# Designing a minibinder against ureidoglycolate hydrolase

The target is ureidoglycolate hydrolase: MRTVQVKDLQVEAFLPFGFYANMIDPDTEKIGAPPIEFFRDMLQLELGNTGRVSFGVCRVEPRELIIDATEYHSTSGEGILPLDNDVLMYVAPATPPDEQVPLEKIEVFRVPQGTLVVLRPGVWHHGPFTTNGKPANMLIALPERLYANDCHVFKLEEQDQIKIDV

The starting binder is: EDRFLERMRKAVEKGNANRFFNVLQQFAFYKKRNGGFDDDDRKELFEIAVDFIDVAKEDFSSDVFVDFMREFLDDEEIEYLKRKLR

All structures and binding outcomes here come from prediction, and none has been measured.

## Around target E29, Y20 and F19

What do R7Y, R19E and D59M do to the starting binder, the first baseline? R7 lies against target E29. R19 forms a salt bridge with that glutamate and hydrogen bonds to the backbone of target D41 and M42, while D59 only grazes target E12.

Predicted affinity is far lower, and the baseline stays. No reliable complex emerges, but removing two positive charges and adding a negative one probably suits this acidic patch poorly.

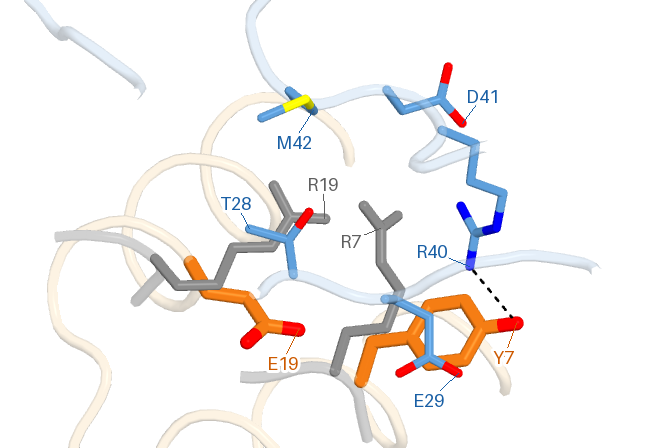
R19E and R7Y near target T28, E29, R40, D41 and M42, with old side chains gray, new ones orange and target residues blue. Dashes in these pictures mark polar contacts in a single prediction; only those that persist from model to model count as bonds in the text.

How do Q25Y and K32R fare? In the binder's helix 2, Q25 rests on target F19 and K32 has no stable contact.

Computed binding goes down, so both are dropped. The model cannot place the binder with confidence; tyrosine may be too bulky beside target F19.

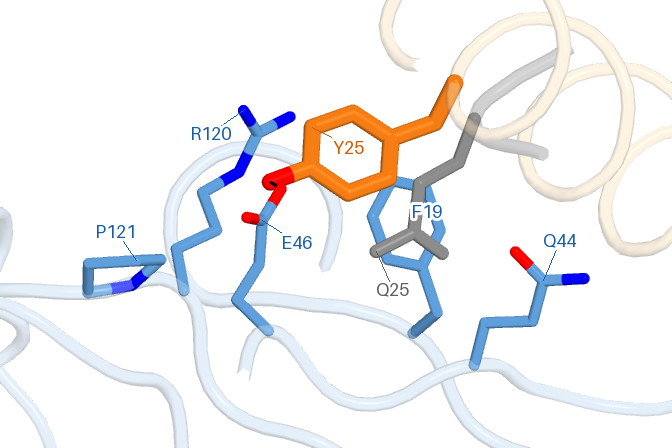
Q25Y beside target F19, Q44, E46 and R120.

What follows from R3Y with A17K? R3, in helix 1, has no lasting contact, and A17 just brushes target V11.

Predicted affinity is higher, making this the baseline. Y3 hydrogen bonds to target D41 and binder R7 gains a salt bridge with target E29, while K17 still only brushes target V11. The added polar contacts may explain the gain.

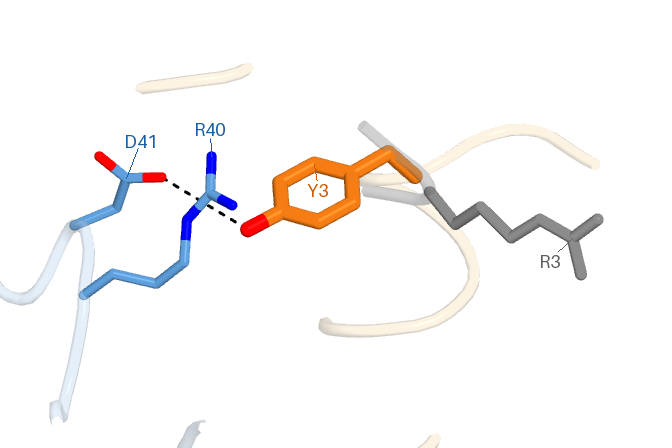
R3Y beside target R40 and D41.

What about N16H and N18I? N16 hydrogen bonds to target D27. N18 lies against target V11 and Y20 and bonds to the latter's backbone.

Computed binding drops sharply, and the pair is discarded. With no dependable structure the cause is uncertain: histidine may miss target D27, or the β-branched isoleucine may fit poorly in helix 2.

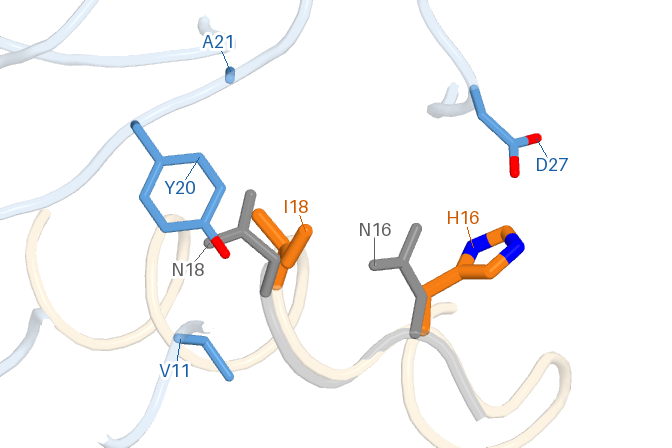
N18I and N16H near target V11, Y20, A21 and D27.

Where do Q25N and A28R lead? Q25 sits on target F19, and A28 makes no regular contact.

Predicted affinity is about the same, so the baseline is unchanged. N25 keeps the contact with target F19, suggesting that a shorter amide suffices. R28 lands near target R120, a like charge with little to offer it.

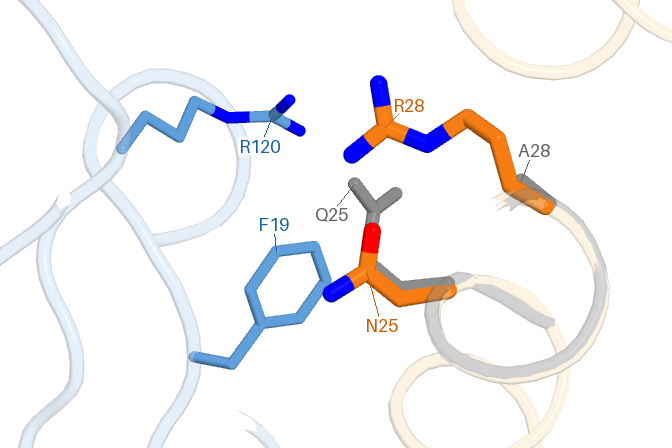
Q25N and A28R near target F19 and R120.

## Target E12 and the Q44 side

What happens when Q25N joins F29L, F60E and V64N? Q25 touches target F19, F29 touches target Q44 and E46, F60 lies on target E12, and V64 on target E12 and L15.

Computed binding goes up, and all four are carried forward. N64 hydrogen bonds to the backbone of target E12 and meets target P16. N25 stays on target F19, L29 keeps only target E46, and E60 loses contact. Binder K17 and E71 gain salt bridges to target E12 and R120 respectively, though binder S61 loses its hydrogen bonds. The new polar pairings plausibly help, but no single change can take the credit.

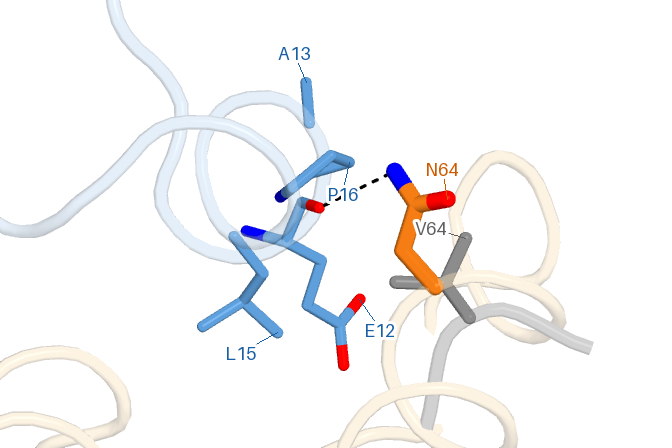
V64N beside target E12, A13, L15 and P16.

How does the design respond to Q26E and D59F? Q26 touches target D41 and Q44 and bonds to the D41 backbone; D59 now has no steady partner.

Predicted affinity is higher, giving a new baseline. F59 covers target V11 and E12, and binder D63 gains a backbone hydrogen bond to that glutamate. E26 keeps target Q44 but loses its bond and sits near the like-charged target D41. The added nonpolar packing may outweigh that cost.

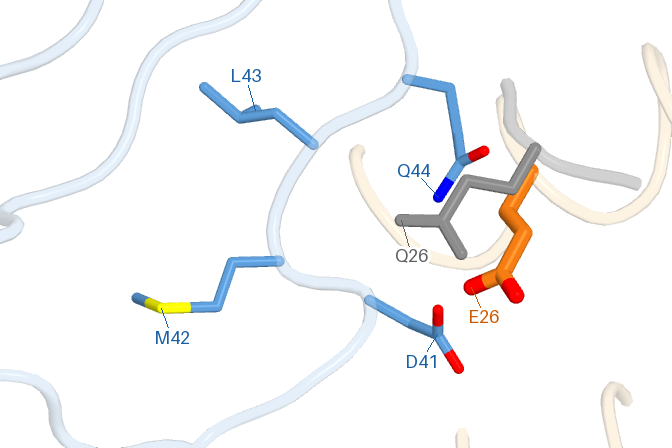
Q26E beside target D41, M42, L43 and Q44.

What comes of F21N and S61N? F21 packs against target V11 and L15, while S61 scarcely reaches target E12.

Computed binding falls steeply, and neither is kept. N21 trades target L15 for F19 and the Y20 backbone, and N61 touches target A13. Binder N16 and N18 lose their hydrogen bonds. A small amide probably cannot replace a ring on this hydrophobic patch.

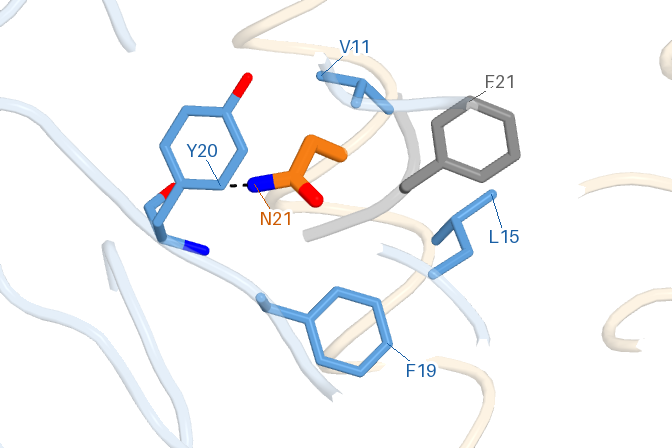
F21N among target V11, L15, F19 and Y20.

What is the effect of L29M and R33K? L29 lies along target Q44 and E46, and R33 has no consistent contact.

Predicted affinity holds about level, and the baseline stands. M29 touches the same residues, K33 grazes target G48, and binder K32 loses its salt bridge to target E46. Either flexible nonpolar side chain seems adequate at 29.

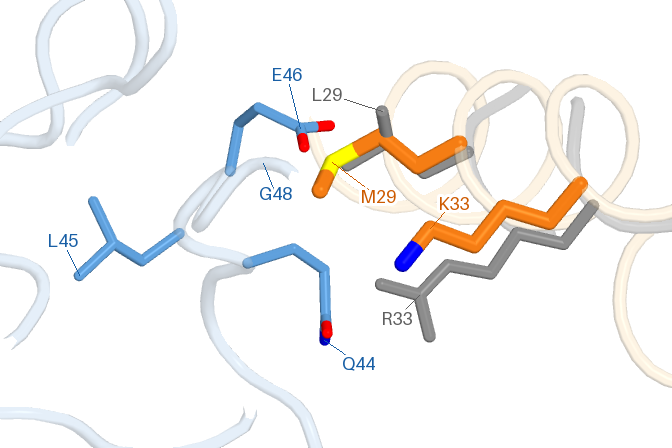
L29M and R33K near target Q44, L45, E46 and G48.

## The acidic residues E29, E12 and D41

How do R7G and R19K turn out? Both arginines form salt bridges with target E29, and R19 also reaches target T28 and the backbone of D41 and M42.

Computed binding goes down by a wide margin, so the arginines stay. G7 has no stable contact, and K19 keeps the salt bridge but not the backbone bonds. Charge alone seems insufficient, since lysine lacks arginine's spread of hydrogen bond donors, though glycine may also loosen helix 1.

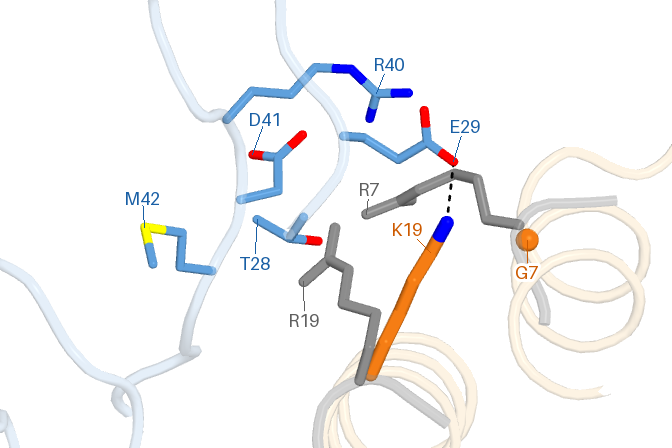
R19K and R7G near target T28, E29, R40, D41 and M42.

What results from R7H with F59I? R7 pairs with target E29, and F59 covers target V11 and E12.

Predicted affinity is lower, and the baseline remains. H7 touches target E29 without a salt bridge, and I59 loses target V11. A mostly uncharged histidine and a shorter nonpolar group could each contribute.

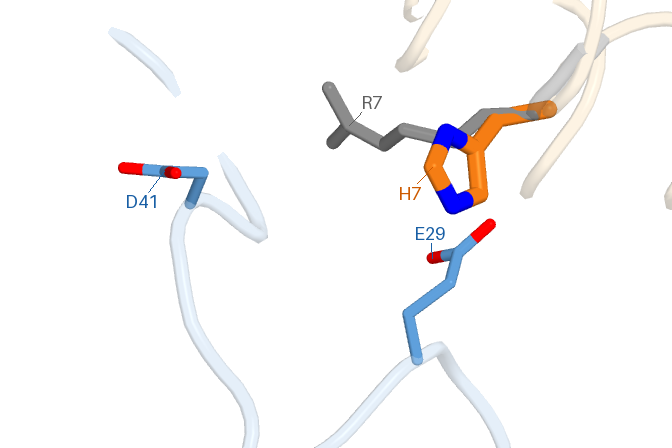
R7H near target E29 and D41.

And F59N with N64V? F59 lies on target V11 and E12. N64 hydrogen bonds with target E12 and packs against target L15 and P16.

Computed binding is much weaker; both are rejected. N59 bonds to target E12 but leaves V11, while V64 packs on target E12 and L15 without hydrogen bonding. Backbone bonds from binder D63 and F65 also vanish, suggesting that the start of helix 4 has lost its grip on target E12.

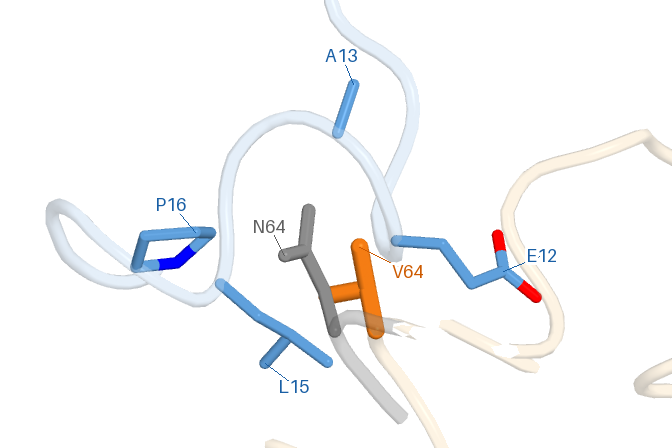
N64V beside target E12, A13, L15 and P16.

What do E26K and D63L bring? E26 touches target Q44 near the like-charged D41, and the D63 backbone bonds to target E12.

Predicted affinity is far lower, leaving the baseline in place. K26 bonds to the backbone of target D41, which looks favorable, but L63 loses contact and binder N64 loses its backbone bond to target E12. Disruption there may dominate.

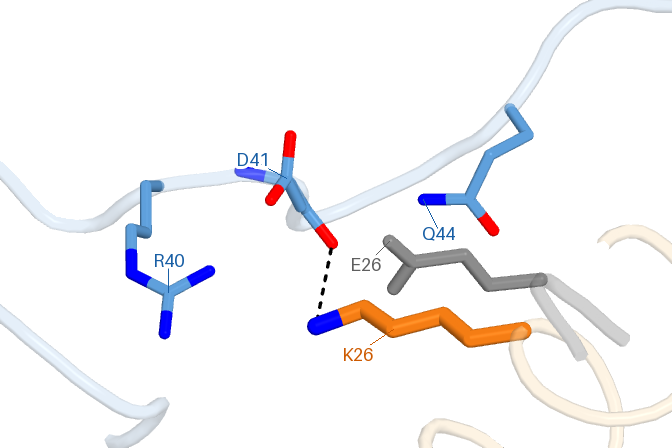
E26K near target R40, D41 and Q44.

## The strand at Y20 and the helices at V11 and L15

What happens with R7N, N22F and K32Y? R7 and K32 form salt bridges with target E29 and E46 respectively. N22 bonds to the backbone of target Y20 and touches L43.

Computed binding plunges, and none is retained. No trustworthy arrangement is found. Two salt-bridging charges are gone, and phenylalanine cannot supply the amide's hydrogen bond, so several causes are possible.

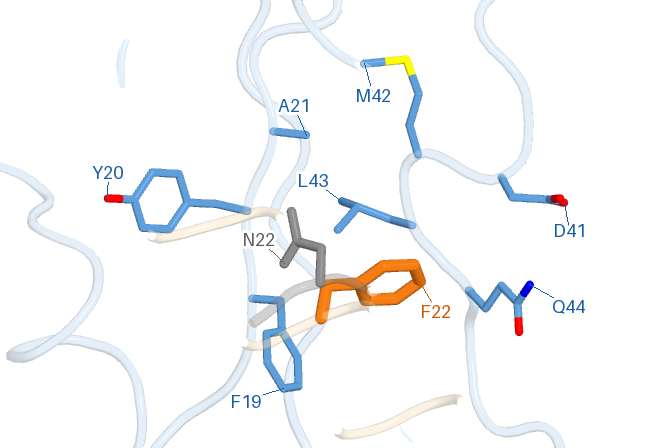
N22F near target F19, Y20, D41, L43 and Q44.

How does the binder take F21I and N64K? F21 rests on target V11 and L15, and N64 bonds with target E12 while touching L15 and P16.

Predicted affinity is much lower, so the baseline holds. I21 reaches target V11 and F19 but misses L15, and K64 keeps only target P16. Shape and hydrogen bond geometry appear to matter more than simply being nonpolar or positive.

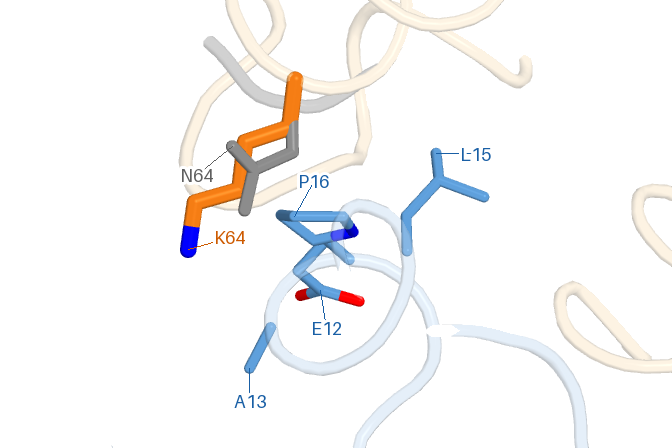
N64K beside target E12, A13, L15 and P16.

What do E6R, N18L and E58K produce? Neither glutamate has a steady contact. N18 packs on target V11 and Y20 and bonds to the Y20 backbone.

Computed binding goes up, and this becomes the baseline. R6 forms a salt bridge with target E29 as binder R19 loses its own. L18 keeps the packing without the hydrogen bond, K58 stays out of contact, and binder K17 engages target Q10, V11 and E12. Nonpolar packing and added positive charge facing an acidic surface may both help.

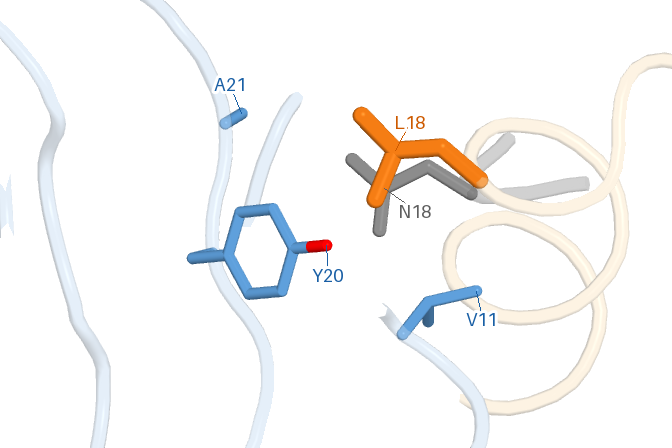
N18L beside target V11, Y20 and A21.

What about F27A and S61H? Neither F27 nor S61 touches the target consistently.

Predicted affinity is lower, and both are set aside. H61 meets target E12 and A13, but binder K17 loses target Q10 and V11. A27 makes no contact; losing the ring might weaken the binder's own packing, which these contacts cannot show.

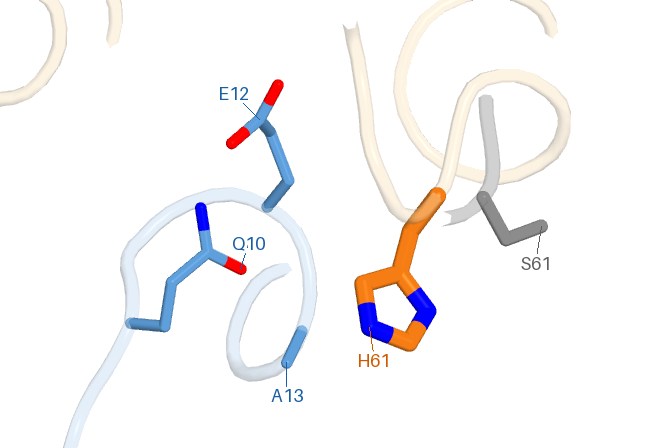
S61H near target Q10, E12 and A13.

## What this target wants

The best design carries R3Y, E6R, A17K, N18L, Q25N, Q26E, F29L, E58K, D59F, F60E and V64N. Its interface is confidently modelled, and its predicted affinity is far higher than the starting binder's.

Its sequence is: EDYFLRRMRKAVEKGNKLRFFNVLNEFALYKKRNGGFDDDDRKELFEIAVDFIDVAKKFESSDNFVDFMREFLDDEEIEYLKRKLR

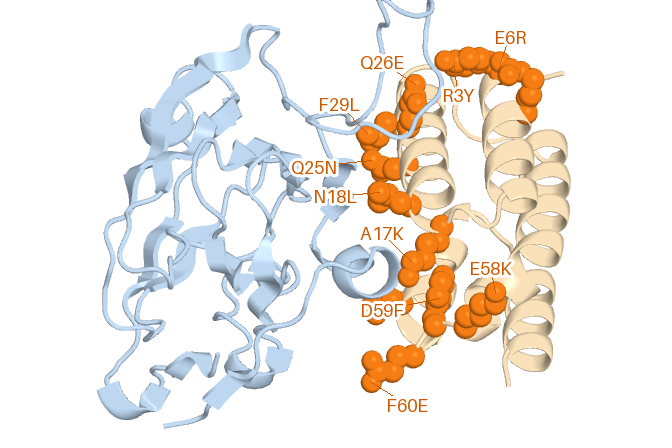
The whole final complex, with the target pale blue, the binder pale orange and side chains that differ from the start as orange spheres.

The predictions favor arginines at binder positions 6, 7 and 19, facing target E29 and D27. They favor nonpolar L18, F21 and F68 over target V11, L15, F19 and Y20, with F59 against target E12. Small amides suit binder positions 16, 22 and 64, which hydrogen bond to target D27 and the backbones of Y20 and E12. At the edges, binder K17, K32 and E71 pair with target E12, E46 and R120 respectively, while position 25 accepts either amide and 29 accepts leucine or methionine.

The predictions argue against replacing binder R7, R19 or F21, placing large rings at 22 or 25, and disturbing D63 and N64. Because every step combines changes, each preference remains an inference.